Engineer: How does a helical minibinder grip a surface that mixes aromatic rings with charges of both signs? The target is a Lachnospiraceae ToxN/AbiQ family toxin from a type III toxin-antitoxin system.

Target sequence: MIENGLYVVKRDILNIITSLGGDCDINSGDKRPVFCCVKDKKIDGLYWAIPTSDISHRNASQIEYYNKCMNCDEKDLRSCYYHIVKGNRTALYKISSSYPITEKYIDHEYTVNKTHVIIQKKEDIMEINRKFRRIISMENRKPNYFQQHITDIKNYLIKELEAESKKDTN

Starting binder: QEEEEEEELSEEEAEALERMLQRMARAFDRYFDRLAERAEDDIRRRGRGGSDDDIDDYLQRHDPETDPFLRQFMQSFNEASRLLQ

The predicted pose of the binder on its target:
Amino acid sequence: MIENGLYVVKRDILNIITSLGGDCDINSGDKRPVFCCVKDKKIDGLYWAIPTSDISHRNASQIEYYNKCMNCDEKDLRSCYYHIVKGNRTALYKISSSYPITEKYIDHEYTVNKTHVIIQKKEDIMEINRKFRRIISMENRKPNYFQQHITDIKNYLIKELEAESKKDTN
Amino acid sequence: QEEEEEEELSEEEAEALERMLQRMARAFDRYFDRLAERAEDDIRRRGRGGSDDDIDDYLQRHDPETDPFLRQFMQSFNEASRLLQ
């Protein structure tokens, strides 16, 4: 997987998240791209997915909530829930809805004109990563703060990676 | 015994309010994503190819003044923001 690339996930990861008590878009979370963040991880093969939505067609009143969150004081955790990347298509990054994932659950690269979409603007990458680190830091300090059971999902995936690693020794 | 609300949010009450806002935010996100998907599916099933203008028209019919869900969501968000500062 390429860092800062967008991917489409397999439905299987959505089923796992839901079965462990997480709240993902079980109906359509495999139809929209996710941003795969690979940062400072100590667990080989573990990635994080930030769900995205195309908001190009939404009017000002339909995005007012996201703008109010992003305009909160920097000390307010709500300032880290979302990030918007503008361009030919405007994408909403739902950072507070991030979940762990492994390559097993990536279905394919998200492409536009047959080109893999990779976020290259350093300002966007830095801002997404800053907000993501703060969200994960809060979850680590206050278990299940975001009511997404992220730690349970992460532990499931770690055990799966360890089991696959042991098979490879044969 | 009556107490003024502005000074009474405990740390625990503020956390509960923030957690409620998180649940509402996820519902809000899903609401619009579902509308967009239904618009795309509906247009394609009619054999029109799903133009961007058709999708814009469909989504813009869902506006806070006429959609009770959006109105209630924004009212709740604004009240919670006032209580949290």
């Amino acid at each position: 997987m390429i860092e800062n690339g967008l991917y489409v996930v397999k439905r299987d990861i959505l089923n796992i998240i839901t079965s462990l008590g997480g709240d993902c878009d079980i109906n359509s979370g495999d139809k929209r791209p996710v941003f795969c963040c690979v940062k400072d991880k100590k667990i080989d093969g573990l990635y994080w997915a930030i769900p995205t939505s195309d908001i190009s067609h939404r009017n000002a009143s339909q995005i007012e909530y996201y703008n109010k969150c992003m305009n909160c004081d920097e000390k307010d955790l709500r300032s880290c829930y979302y990030h918007i990347v503008k361009g030919n298509r405007t994408a909403l990054y739902k950072i507070s809805s991030s979940y762990p994932i492994t390559e097993k659950y990536i279905d394919h690269e998200y492409t536009v004109n047959k080109t893999h979409v990779i976020i290259q603007k350093k300002e966007d990458i830095m801002e997404i990563n800053r907000k993501f680190r703060r969200i994960i830091s809060m979850e680590n300090r206050k278990p299940n703060y975001f009511q997404q059971h992220i730690t349970d999902i992460k532990n499931y995936l770690i055990k799966e990676l360890e089991a696959e690693s042991k098979k490879d020794t044969n | 015994q009556e107490e003024e609300e502005e000074e009474e949010l405990s740390e625990e009450e503020a956390e509960a309010l923030e957690r409620m806002l998180q649940r509402m935010a996820r519902a809000f996100d899903r609401y619009f994503d579902r509308l967009a998907e239904r618009a795309e599916d509906d247009i394609r099933r009619r054999g029109r190819g799903g133009s961007d203008d058709d999708i814009d028209d469909y989504l813009q019919r869902h506006d806070p003044e006429t959609d009770p869900f959006l109105r209630q969501f924004m009212q709740s968000f604004n009240e919670a923001s006032r209580l949290l500062q």

Analyst: All structures and binding effects here are computed rather than measured. Mutations are in the binder, and their contact partners belong to the target.

Engineer: In helix 1, Glu15 pairs with target Lys142 and Leu21 grazes Tyr65 and Arg78; helix 3's Met74 touches Glu64. Would binding be better or worse after E15Q, L21V and M74H?

Analyst: Neither, it is predicted to be similar, so the start remains the running best. Gln15 meets Tyr145, Val21 meets Tyr65 and His74 meets Ser61. The salt bridge seems dispensable.

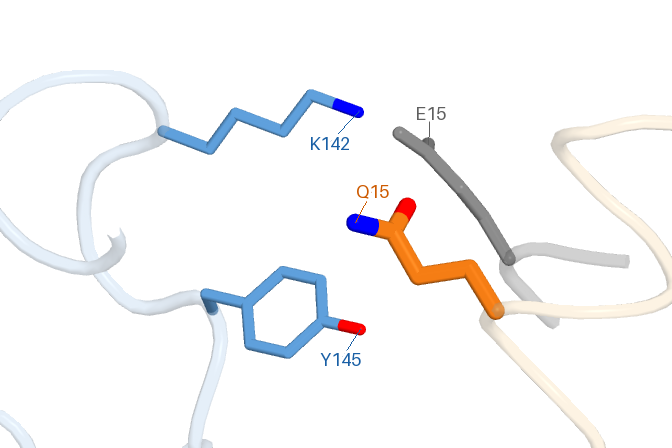
E15Q near Lys142 and Tyr145, with the old side chain gray, the new orange and target residues blue. These views use one predicted model apiece and draw its polar contacts as dashes; the text follows the consensus of the predictions, so the two can differ.

Engineer: Helix 1's Arg23 hydrogen-bonds to target Gln147, and Glu37 engages Ser28 and Arg32; helix 3's Phe77 covers Tyr65, Lys68 and Cys69. Do R23Y, E37K and F77M leave affinity intact?

Analyst: Yes, predicted affinity is intact, though the mutant isn't kept. Tyr23 and Lys37 hardly reach the target, and Met77 retains only Tyr65, suggesting the lost contacts are optional.

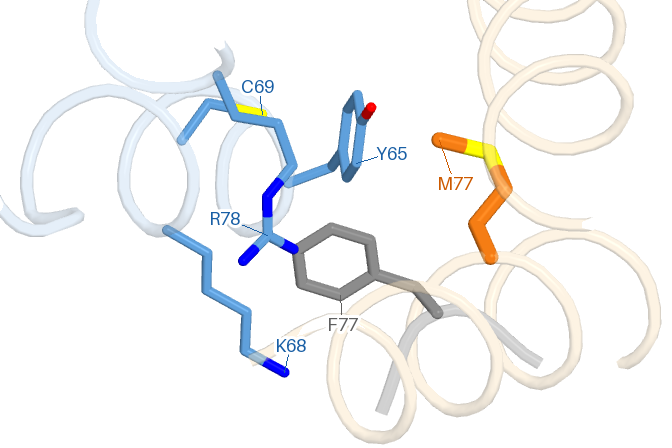
F77M beside target Tyr65, Lys68 and Cys69.

Engineer: Helix 1's Phe32 rests against target Arg58 and Gln62. Is F32G, with F77Q at that Tyr65 patch, likely to make the binder stickier?

Analyst: Yes, it is predicted to be stickier and becomes the running best. Gly32 makes little contact, Gln77 keeps Tyr65, and binder Gln22 gains a hydrogen bond to Gln147. These contacts don't readily explain the gain.

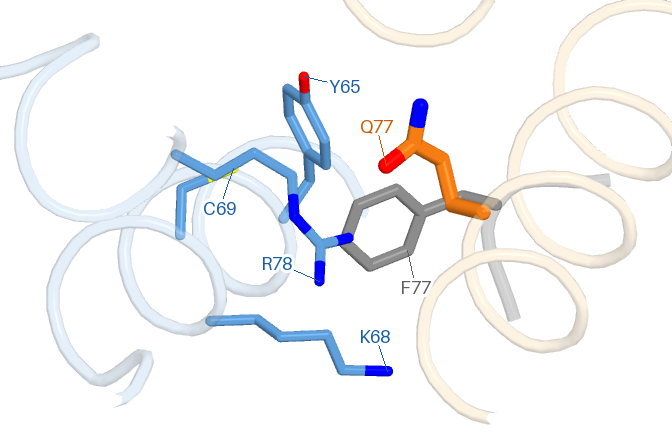
F77Q beside target Tyr65, Lys68 and Arg78.

Engineer: Helix 1's Phe28 nestles against target Gln62, Tyr65 and Tyr66; helix 3's Phe73 also meets Tyr65. Say whether F28I with F73R raises binding.

Analyst: It doesn't; it lowers predicted binding. Neither replacement holds a steady contact, so losing ring packing on the tyrosines is a plausible cause.

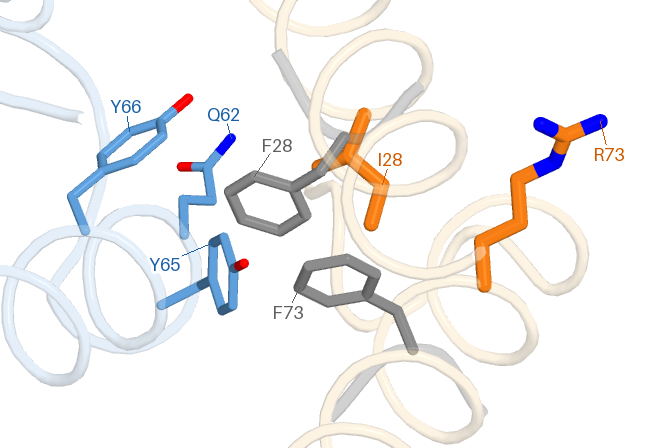
F28I and F73R near target Gln62, Tyr65 and Tyr66.

Engineer: Helix 1's Ala25 skims target Tyr65 and Tyr82; helix 2's Asp52 hydrogen-bonds to His57. Is the A25V, D52E mutant better, worse or the same as the running best?

Analyst: Worse, by prediction. Val25 touches Tyr65, and Glu52 meets His57 without the hydrogen bond. Either larger side chain may fit less well.

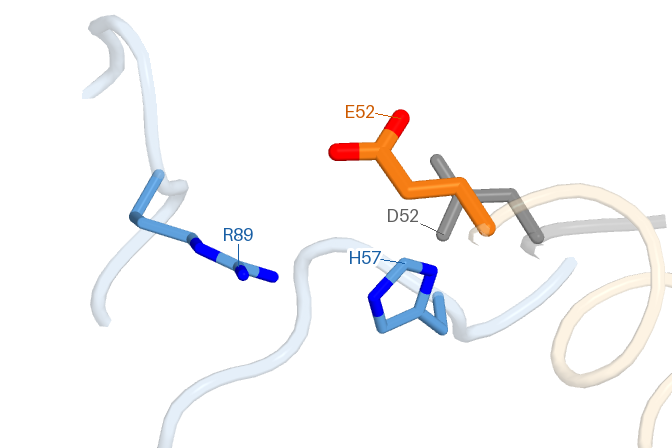
D52E with target His57 and Arg89.

Engineer: Helix 1's Arg26 pairs with target Asp23, bonds to Phe146's backbone and touches Gln148. Would binding be better or worse after R26A, plus A25E and F73W beside Tyr65?

Analyst: Far worse, the prediction says, with no reliable placement of the binder. Removing arginine's polar links or pushing a charge against the tyrosines could be responsible, but neither change is isolated.

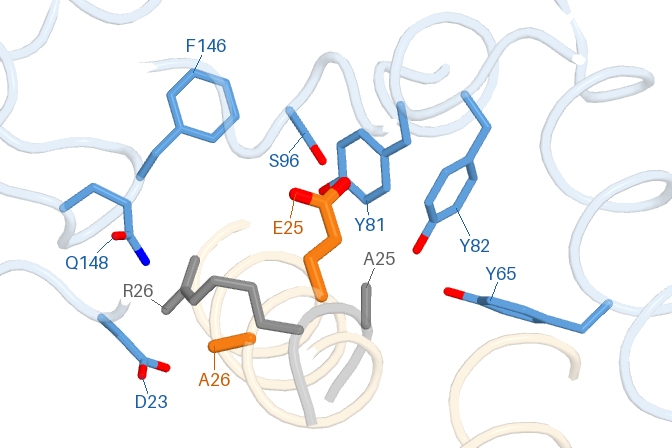
R26A and A25E overlaid on the earlier pose, near target Asp23, Tyr65, Tyr82 and Phe146.

Engineer: Helix 1's Arg19 contacts target Asn144, Tyr145 and Gln147; in helix 2, His62's backbone bonds to Asn59. Do R19W and H62L, with F28I at the tyrosines, leave affinity intact?

Analyst: No, predicted affinity drops. Trp19 keeps only Gln147, Leu62 disengages, and Ile28 touches both tyrosines but loses Gln62. Both mutants carrying F28I suffer, which casts suspicion on it without proof.

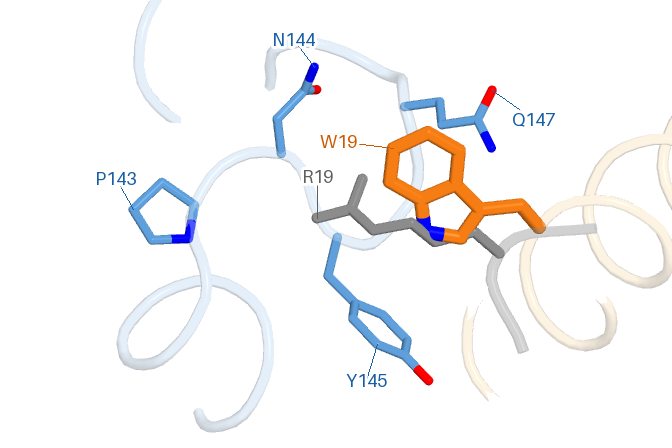
R19W near target Asn144, Tyr145 and Gln147.

Engineer: Along helix 1, Asp29 hydrogen-bonds to target Tyr66 and Tyr82, Arg30 pairs with Asp23, and Arg34 with Asp25. Are D29Y, R30I and R34T likely to make the binder stickier?

Analyst: No, it is predicted to be far less sticky, and no trustworthy complex emerges. Stripping these charged groups together probably dismantles a polar network.

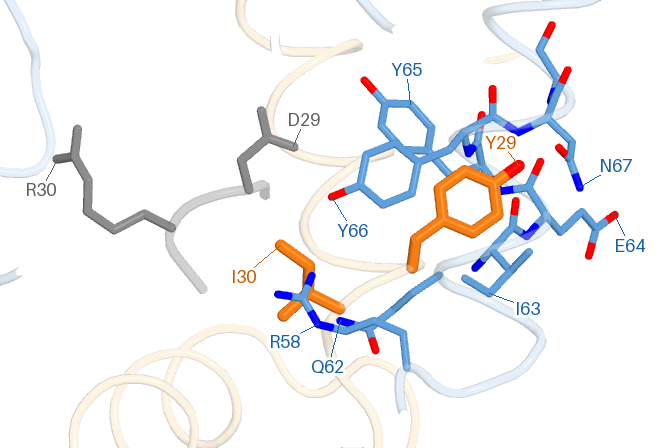
D29Y and R30I overlaid on the earlier pose, with target Arg58, Gln62, Tyr65 and Tyr66.

Engineer: Binder Phe28 and Phe73 share target Tyr65. Say whether enlarging both, through F28W and F73W, raises binding.

Analyst: It doesn't; modelled binding falls. Trp73 keeps Tyr65, while Trp28 touches only Gln62 and Tyr66. Ring shape may matter as well as aromatic character.

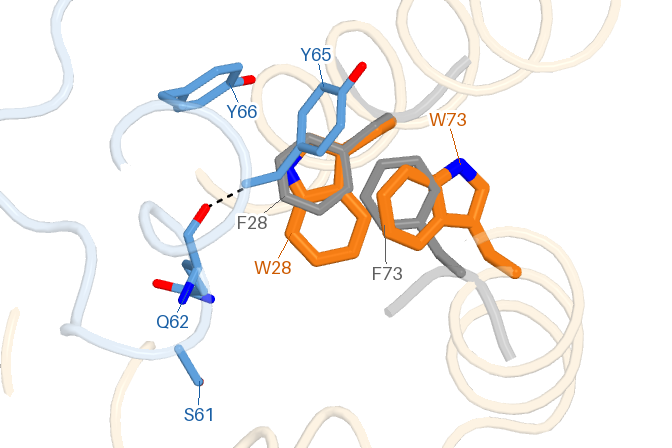
F28W and F73W near target Gln62, Tyr65 and Tyr66.

Engineer: In helix 1, Glu18 hydrogen-bonds to target Tyr145, Asp29 to Tyr66 and Tyr82, and Glu37 to Ser28. How does the E18V, D29A, E37P mutant compare with the running best?

Analyst: It is predicted to be far worse, with no dependable binding arrangement. Losing Asp29 is again a suspect. Position 37 tolerates lysine, but proline could distort the helix.

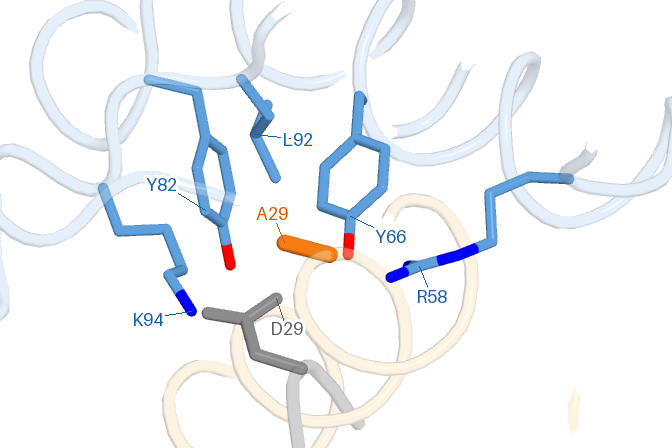
D29A overlaid on the earlier pose, near target Tyr66, Tyr82 and Lys94.

Engineer: Arg19 bonds to target Asn144's backbone, helix 1's Ala36 brushes Arg58, and helix 2's Gln60 brushes Asn59. Would binding be better or worse after R19N, A36S and Q60G?

Analyst: Neither, it is expected to be similar, and the running best stands. Asn19 touches Gln147 while the others stay peripheral, so position 19 apparently needs no charge.

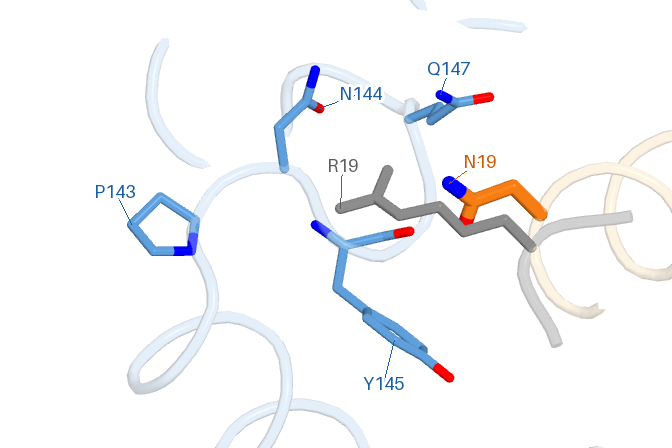
R19N near target Asn144, Tyr145 and Gln147.

Engineer: Helix 1's Asp33 forms salt bridges with target Arg32, Arg58 and Lys94, and Arg34 with Asp25; helix 2's Asp56 hydrogen-bonds to His57. Do D33E, R34L and D56Y leave affinity intact?

Analyst: No, computed affinity drops. Glu33 keeps the arginines but loses Lys94, Leu34 merely grazes Asn27, and Tyr56 leans on His57. Poorer charge pairing is a likely reason.

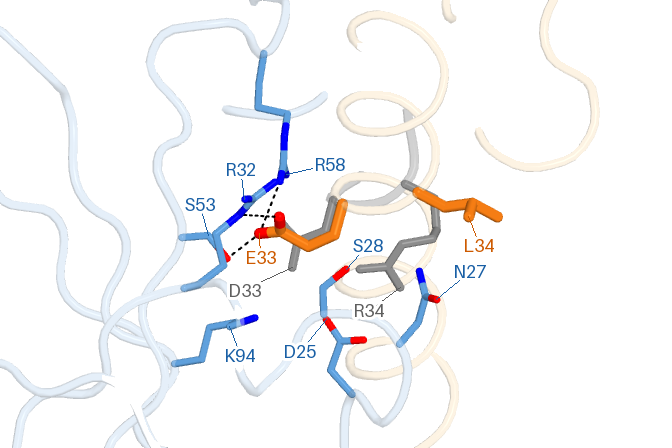
D33E and R34L among target Asp25, Arg32, Arg58 and Lys94.

Engineer: Loop residue Asp63 skims target Asn59 and Ser61. In helix 3, Leu70 has no lasting contact and Phe73 meets Tyr65. Are D63E, L70V and F73H likely to make the binder stickier?

Analyst: Yes, stickier by prediction, and this becomes the running best. Glu63 stays peripheral, Val70 reaches Ser61, His73 keeps Tyr65, and binder Gln77 gains hydrogen bonds to Arg78. Helix 3 may sit more snugly.

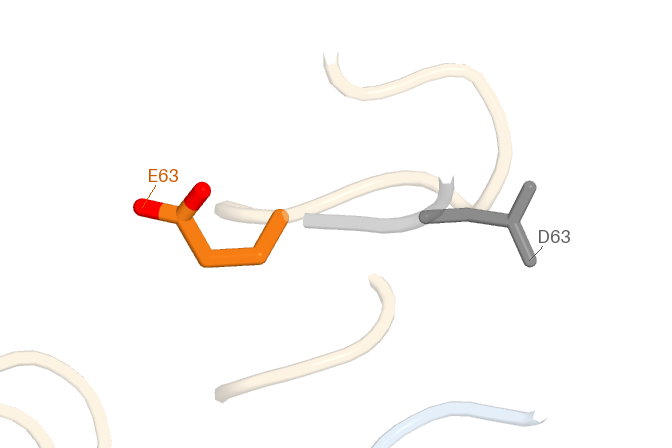
D63E, with the old binder overlaid on the new pose.

Engineer: In helix 1, Gln22 touches target Phe146 and bonds to Gln147, while Arg30 pairs with Asp23; helix 2's Ile55 meets His57. Say whether Q22L, R30K and I55Y raise binding.

Analyst: They do in the prediction, and they carry forward. Leu22 lies against Tyr81, Ser96 and Phe146, Lys30 preserves the salt bridge, and Tyr55 keeps His57. Nonpolar leucine plausibly suits those aromatic neighbours, though it can't take sole credit.

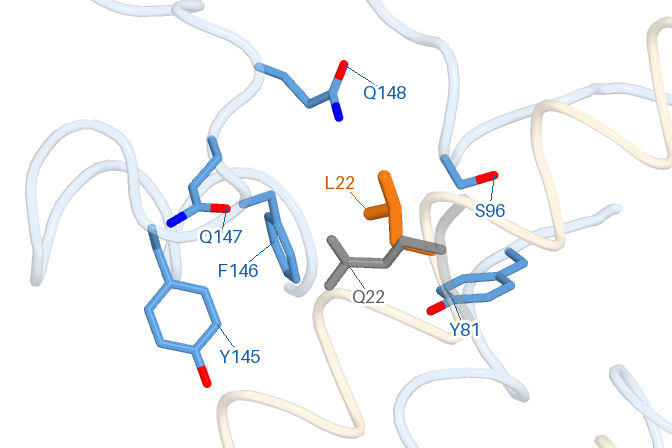
Q22L among target Tyr81, Ser96 and Phe146.

Engineer: Helix 1's Glu11 has no stable partner; Arg19 now bonds to target Tyr145's backbone and touches Gln147. Is the E11D, R19Q mutant better, worse or the same?

Analyst: The same in predicted binding, so it isn't kept. Asp11 stays unengaged. Gln19 retains the backbone bond, touches Phe146 and bonds to Gln147, apparently an adequate substitute.

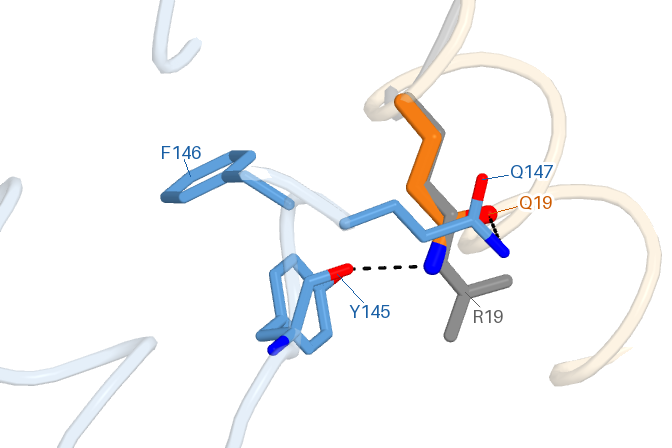
R19Q beside target Tyr145, Phe146 and Gln147.

Engineer: Which design is best overall?

Analyst: The one carrying Q22L, R30K, F32G, I55Y, D63E, L70V, F73H and F77Q. It is predicted to bind far better than the start, with a confidently modelled interface.

Final sequence: QEEEEEEELSEEEAEALERMLLRMARAFDKYGDRLAERAEDDIRRRGRGGSDDDYDDYLQRHEPETDPFVRQHMQSQNEASRLLQ

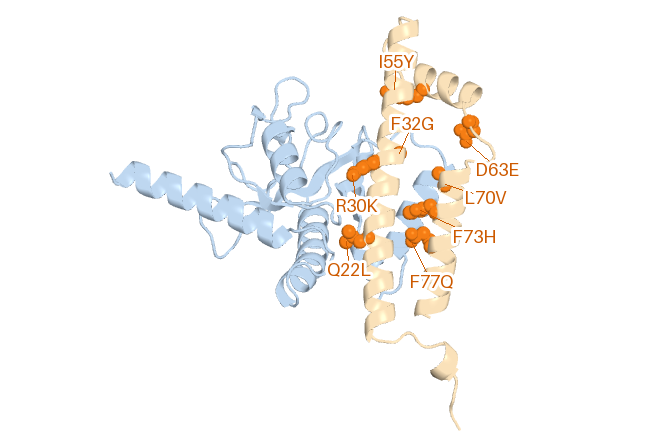
The final complex, with the target pale blue, the binder pale orange and changed side chains as orange spheres.

Engineer: What does this target want from a binder?

Analyst: The predictions favor an interface carried by helix 1. For packing, that means nonpolar Leu22 against target Tyr81 and Phe146, and Phe28 against Tyr65 and Tyr66. For polar pairing, it means Arg26 near target Asp23 and Gln148, Asp29 bonding to Tyr82, Asp33 facing Arg32, Arg58 and Lys94, and positive residues at 30 and 34 facing Asp23 and Asp25. In support, binder Asp52 and Tyr55 hold target His57, while His73 and Gln77 cover Tyr65.

Binder positions 15, 19 and 23 appear forgiving, and 32 and 77 need no ring. Because the mutations come in groups, individual blame is uncertain, but the predictions favor keeping position 25 small and avoiding isoleucine or tryptophan at 28, proline in helix 1, and loss of charge at 26, 29, 30 or 34.